The target is an X8 domain-containing protein from Lupinus angustifolius.

Target sequence: MGSCNSSSWCIAKYLANDTELKNNILYVCDFLDDCKLIQPGGSCFIPDTLINHASVVMNEYYAKKGRNTWNCYFSGSGLITQSDPSYGSCKYA

Starting nanobody, numbered sequentially rather than by an antibody scheme: DVQLQESGGGSVQAGGSLTLSCTASGLRGGQKRQGWYRQAPGKERELIATIFRSGFTIYKDSVQGRFIITRDNTGDNTKSTVTLQMNRLKPEDTAVYYCNTYGPPPGVMTWGQGTRVTVSS

This is the structural model for those sequences.
């Protein structure tokens, strides 16, 4: 059986600054219902860092839009990876 | 159809506190978030704090820990009151503060008339 296209993920670049990360969260959460994964009590809230929260929601957007390269652009702050960034309770889509 | 009314602006000395209030009516239960922006003379309007329908909040870095946004909705989601508690105010916080709602539809923002906040040293 061949793998599906879910072998790629979108995360925030290491050097993305806080303004970029906050803009990405705002942009994505305007499209999503409420970004519950990164809220207190959400499965991806911990660690409570801006880059973690931005990466989670950027990937939610990427996956929902079909995993096209332009869906991970985010004004140059997104990075496509073939390594699953999931950890603990936080499962990337 | 959405109507926004700000109140609570005024003058205060540095270190002081102010509470801004925004009453929104005509909501149809579809707004994604509500919040506060500010604009100082000669500057661009900037997001200060926003609260999503779920209660998720985002703050500008320079106000994080000093400002607290809260929201109280009626049970039918047609009205809300959004409050910005501003503590440990600095002269740099001097601006006109605007209440807003975002959506629906995506990309549509509705603005209040603005309330002036002046912080003197």

All structures and outcomes here were computed, and none was measured by experiment.

The first mutant, R33->F + F56->H + I58->Y, reduced predicted binding. In the starting nanobody, R33 of CDR1 formed a salt bridge with target D30, while F56 and I58 of CDR2 both lay against target I25. Phenylalanine cannot keep that bridge, and the other edits made the packing residues more polar. The mutant could not be placed reliably, so these remain possible causes.

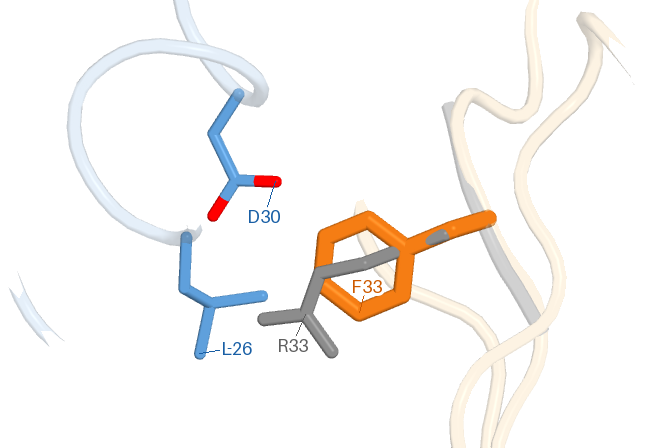
R33->F overlaid on the earlier pose near target L26 and D30, with the old side chain gray, the new one orange and target residues blue. These views use one predicted model apiece and draw its polar contacts as dashes; some don't hold up in repeat predictions, and the text doesn't count them.

With I58->F + Y102->H, predicted binding was essentially unchanged. F58 kept the contacts with target I25 and L26 and reached K22, but the binder's F56 lost touch with I25. In CDR3, H102 still rested on target D30 and added a hydrogen bond to it. Neither edit was kept.

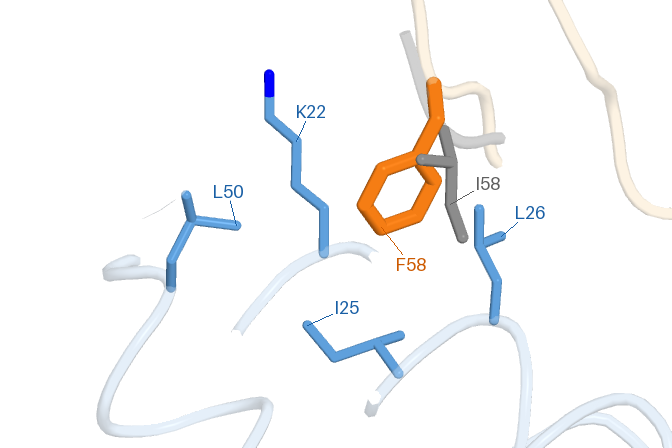
I58->F beside target K22, I25, L26 and L50.

S54->T + I58->L + Y102->W also left predicted binding about level. T54 preserved the CDR2 hydrogen bond to target Q39, L58 covered I25 and L26 as isoleucine had, and W102 extended from D30 to F31. The pose shifted, taking binder F52 off target L26 and binder F56 off I25, which may have offset the gains.

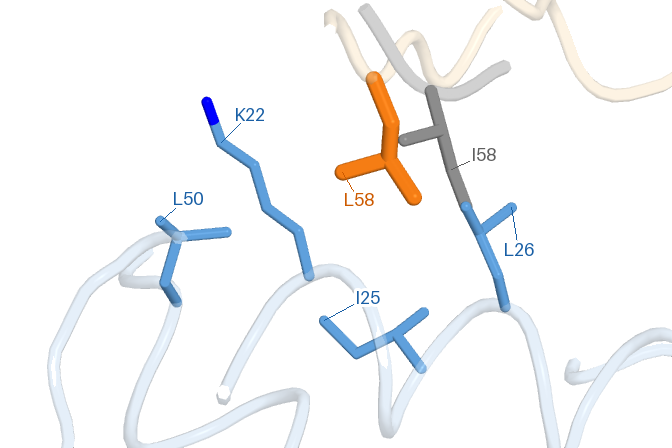
I58->L with target K22, I25, L26 and L50.

Predicted binding was reduced by F52->Y + S54->N, both in CDR2. F52 had packed against L26 and C29 on a target helix, and S54 had hydrogen-bonded to Q39. An added hydroxyl may suit that nonpolar patch poorly, but no dependable pose emerged to test the idea.

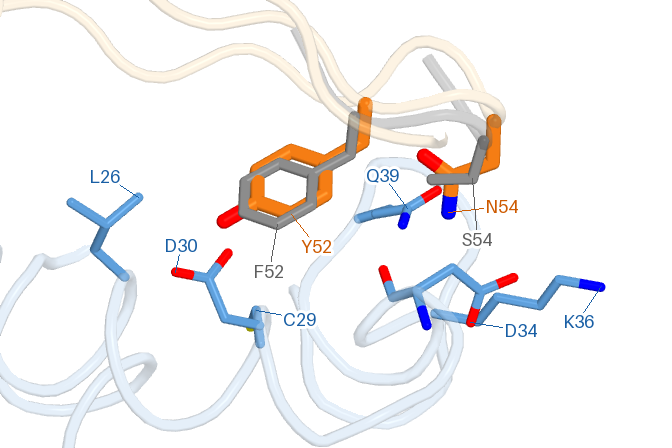
F52->Y + S54->N superimposed on the earlier pose, near target L26, C29 and Q39.

F56->L + Y102->H made no real difference to predicted binding. Where the phenylalanine ring had spanned target I25, I38 and Q39, the smaller leucine reached only I38. H102 again hydrogen-bonded to target D30, possibly making up for the lost packing.

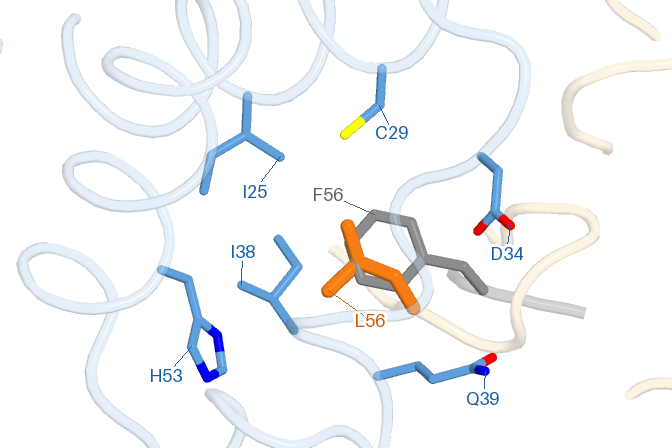
F56->L among target I25, I38, Q39 and H53.

For S54->T + Y59->V, predicted binding held steady. Threonine retained a hydroxyl and the hydrogen bond to target Q39. Position 59, in CDR2, bonded to target K22 through its backbone, which valine offered just as tyrosine had.

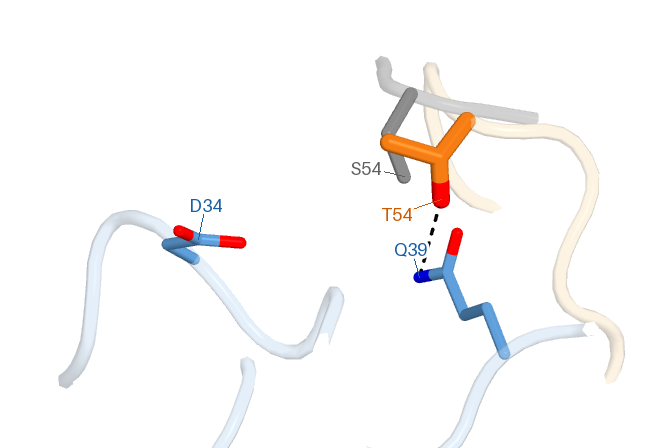
S54->T next to target D34 and Q39.

The mutant Y59->E + Y102->H likewise left predicted binding unchanged. The backbone bond from 59 to target K22 survived even an acidic side chain, and H102 packed on target D30, this time without a hydrogen bond. The starting nanobody remained the best design so far.

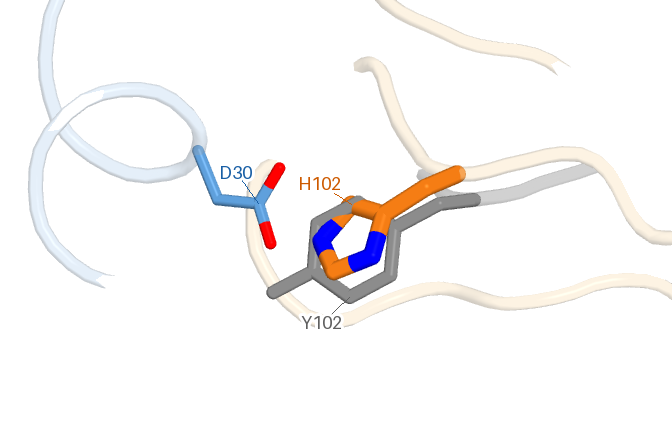
Y102->H beside target D30.

K32->R + F52->V + S54->E lowered predicted binding. K32 of CDR1 had only grazed target residues 30 to 33. Valine offers far less surface than phenylalanine to target L26 and C29, and glutamate would bring a negative charge near target D34. Either could have hurt, though the modelled complex was too uncertain to say.

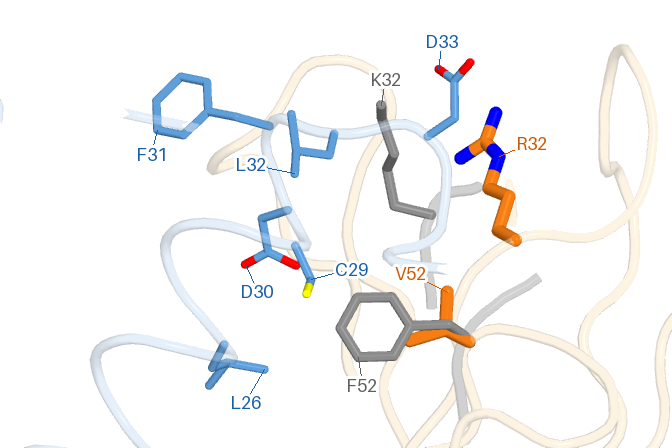
F52->V + K32->R laid over the earlier pose, by target L26, C29 and D30 through D33.

Predicted binding also fell with K32->S + S54->G. The edits removed a positive charge near the target's acidic D30 and D33, along with the hydroxyl that bonded to Q39. No trustworthy pose was found, and the two effects could not be separated.

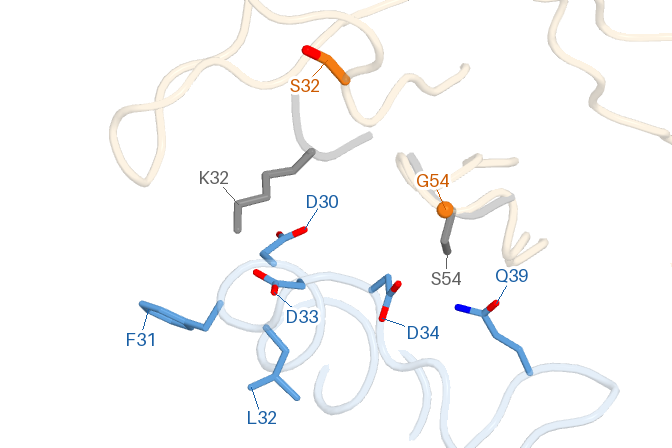
K32->S + S54->G on the earlier pose, with target D30 through D34 and Q39.

K32->N + I58->L + Y102->R improved predicted binding. N32 hydrogen-bonded to the backbone of target D33, and L58 added C29 to its contacts with I25 and L26. Where tyrosine had only rested on target D30, R102 formed a salt bridge and bonded to its backbone, giving that aspartate a second arginine partner. The pose shifted, adding framework contacts with target T19, L26 and D30 while binder R33 and F52 left L26 and F56 left I25. Since I58->L had appeared in a neutral mutant, the new polar contacts seemed the likelier cause, though none was isolated. All three edits were carried forward.

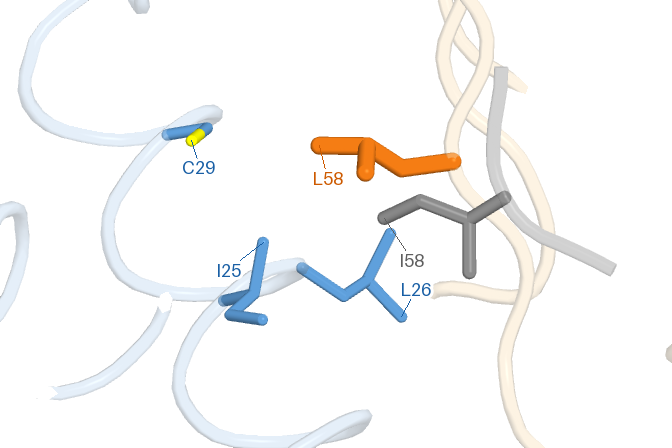
I58->L against target I25, L26 and C29.

Against this new best design so far, N32->S + S54->G reduced predicted binding. The hydrogen bonds to target D33 and Q39 both disappeared, and neither smaller residue held a lasting contact. A new bond from binder R33 to the backbone of target C29 apparently did not compensate.

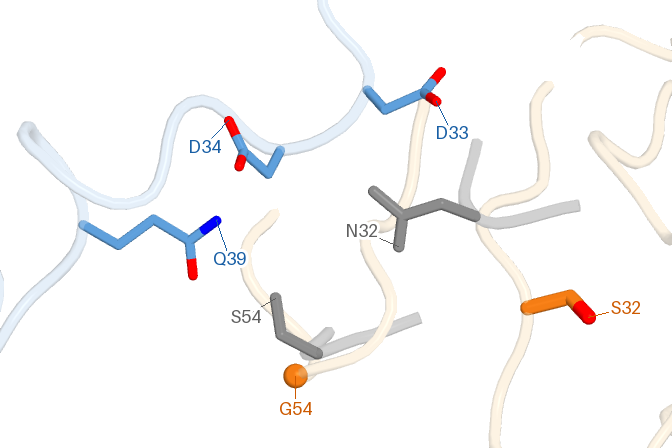
N32->S + S54->G near target D33, D34 and Q39.

T50->A + Y59->I + R102->L cut predicted binding sharply, and no reliable pose remained. T50 and Y59 of CDR2 had only brushed the target, whereas R102 had held target D30 by both side chain and backbone. Leucine can make neither bond, so that edit was the main suspect.

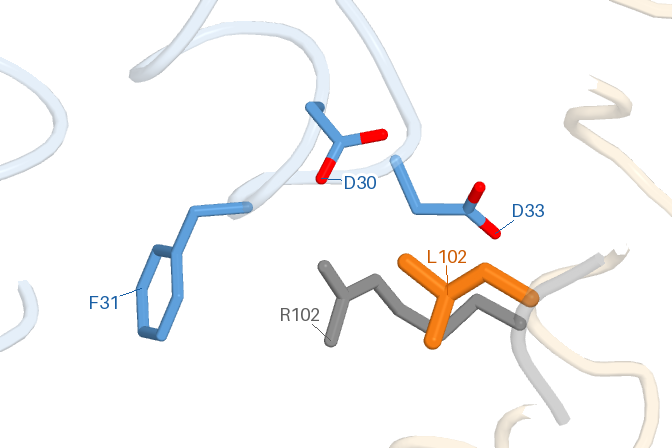
R102->L overlaid on the earlier pose beside target D30, F31 and D33.

A large drop in predicted binding followed F52->M + S54->P + L58->Y. F52 had lain on target C29 and D33, S54 had bonded to Q39, and L58 had covered I25, L26 and C29. Proline may have distorted CDR2, and tyrosine may have crowded the target helix, but the pose was too doubtful to confirm either.

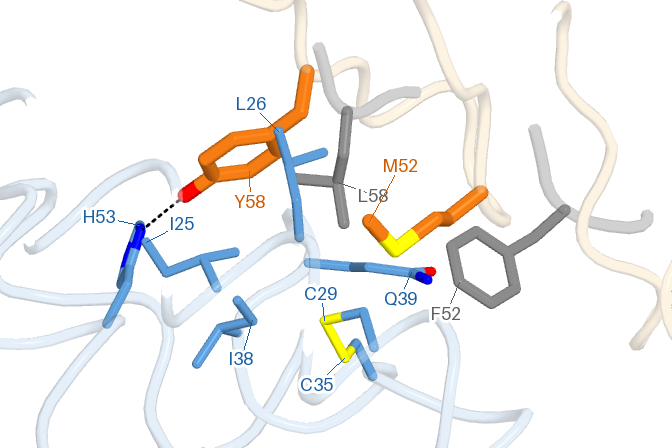
L58->Y + F52->M with target I25, L26, C29, I38 and Q39.

With L58->M + Y59->F, predicted binding was greatly reduced. Y59 had made only glancing contact with target L26, and its side chain had been replaceable in the starting design. This suggested that flexible methionine fitted I25, L26 and C29 less well than branched leucine, although there was no credible pose to inspect.

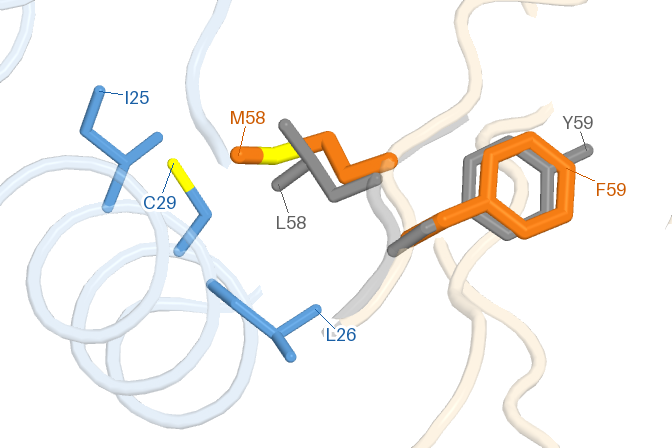
L58->M + Y59->F by target I25, L26 and C29.

F52->W + L58->F reduced predicted binding steeply as well, leaving the binder's placement unresolved. Both original residues had touched target C29, so enlarging them together may have overfilled that space. Phenylalanine at 58 had been tolerated in the starting design, pointing to the combination or the shifted pose.

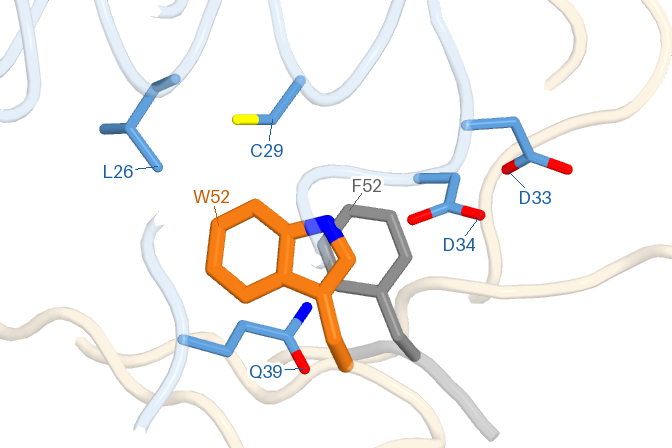
F52->W near target L26, C29, D33 and Q39.

S54->G + P105->D improved predicted binding greatly. Glycine gave up the side-chain bond to target Q39, but the pose shifted and the backbone of binder G55 bonded to Q39 instead. Binder N32 gained packing on target D34 and R33 returned to L26, while framework L47 lost its contacts. Glycine may have let CDR2 settle against the target, although it had twice accompanied a loss when paired with S32. Position 105, in CDR3, made no steady contact before or after, so contacts could not explain its part. Both edits were retained.

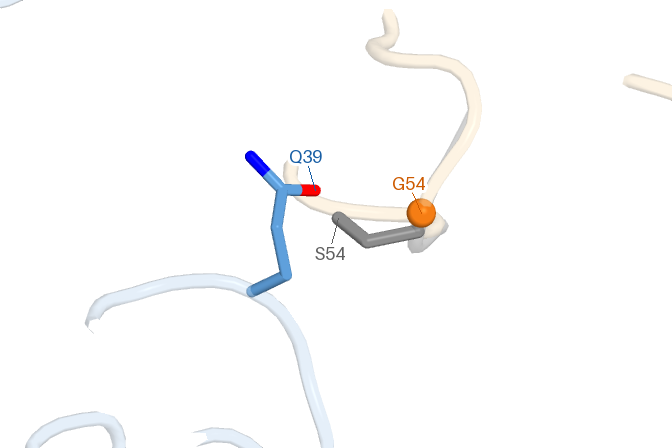
S54->G at target Q39, with the old binder laid onto the new pose.

Predicted binding improved further with F52->W + F56->Y. W52 packed on target L26 and C29 as phenylalanine had. Y56 kept its contacts with I25, I38, Q39 and H53, reached F45, and added a hydrogen bond to H53, a good use for a hydroxyl at the edge of a nonpolar patch. Binder L47 also regained target L26. Tryptophan was thus acceptable here, with leucine at 58 and glycine at 54. The pair, whose shares were not separated, entered the best design so far.

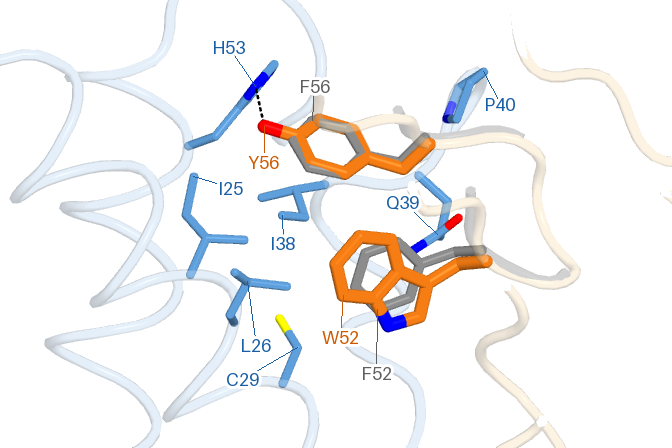
F56->Y + F52->W among target I25, L26, C29, I38, Q39 and H53.

G54->Q + L58->M brought a large reduction in predicted binding. Q54 bonded to target D34 and packed on Q39, and M58 touched K22, I25 and L26 just as leucine had. However, binder G55 lost its backbone bond to Q39, and Y56 came away from target I25 and F45. The new side chains seemed to have cost their neighbors a better fit.

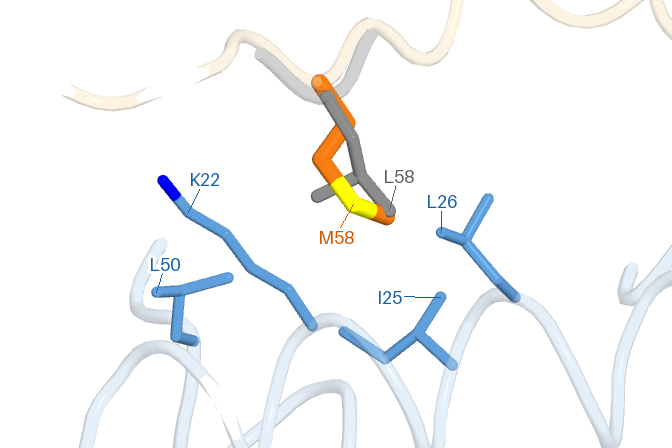
L58->M beside target K22, I25, L26 and L50.

Under G30->E + R33->Y + Y56->V, predicted binding was far weaker, with no convincing pose. The CDR1 edits put a negative charge near target D33 and removed a salt bridge to target D30. Valine could hardly replace tyrosine's broad packing or its bond to target H53. Any of the three could have contributed.

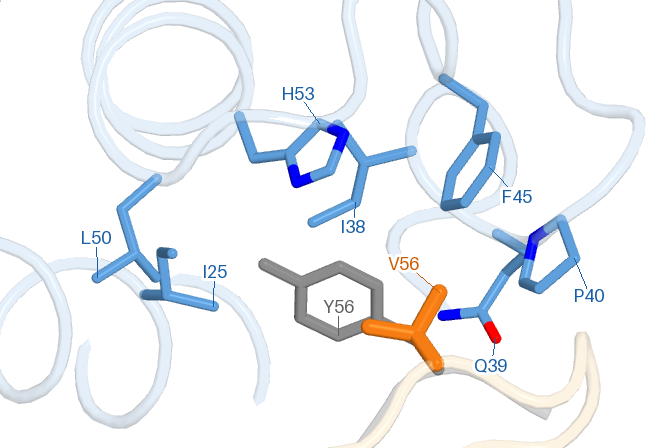
Y56->V superimposed on the earlier pose, near target I25, I38, Q39, F45 and H53.

The best design overall carried K32->N + F52->W + S54->G + F56->Y + I58->L + Y102->R + P105->D. Its predicted binding was greatly improved over the start, and its interface was modelled with confidence.

Final sequence: DVQLQESGGGSVQAGGSLTLSCTASGLRGGQNRQGWYRQAPGKERELIATIWRGGYTLYKDSVQGRFIITRDNTGDNTKSTVTLQMNRLKPEDTAVYYCNTRGPDPGVMTWGQGTRVTVSS

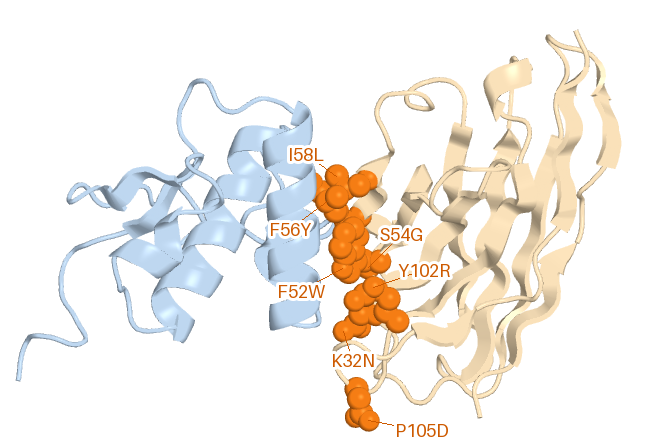
The final complex, with the target pale blue, the binder pale orange and the side chains that differ from the start as orange spheres.

The predictions favored a binder that covered the target's nonpolar patch with CDR2: a large aromatic at 52 on L26 and C29, leucine at 58 on K22, I25 and L26, and tyrosine at 56 across I25, I38 and F45, bonding to H53. In the final pose, glycine at 54 went with backbone bonds from binder 55 and 56 to target Q39. On the acidic side, the favored residues were arginines at 33 and 102 for target D30 and asparagine at 32 for target D33. Framework L47 packed on target L26, while D61 and Q64 held target K22. Position 59 worked through its backbone and tolerated other side chains in the starting design.

Predicted binding was reduced in every mutant that removed either arginine, put serine at 32, gave 54 a side chain larger than threonine, placed methionine or tyrosine at 58, or enlarged 52 and 58 together. Those changes are best avoided, with the caution that each came alongside other edits and that outcomes at 52 and 54 depended on the rest of the design.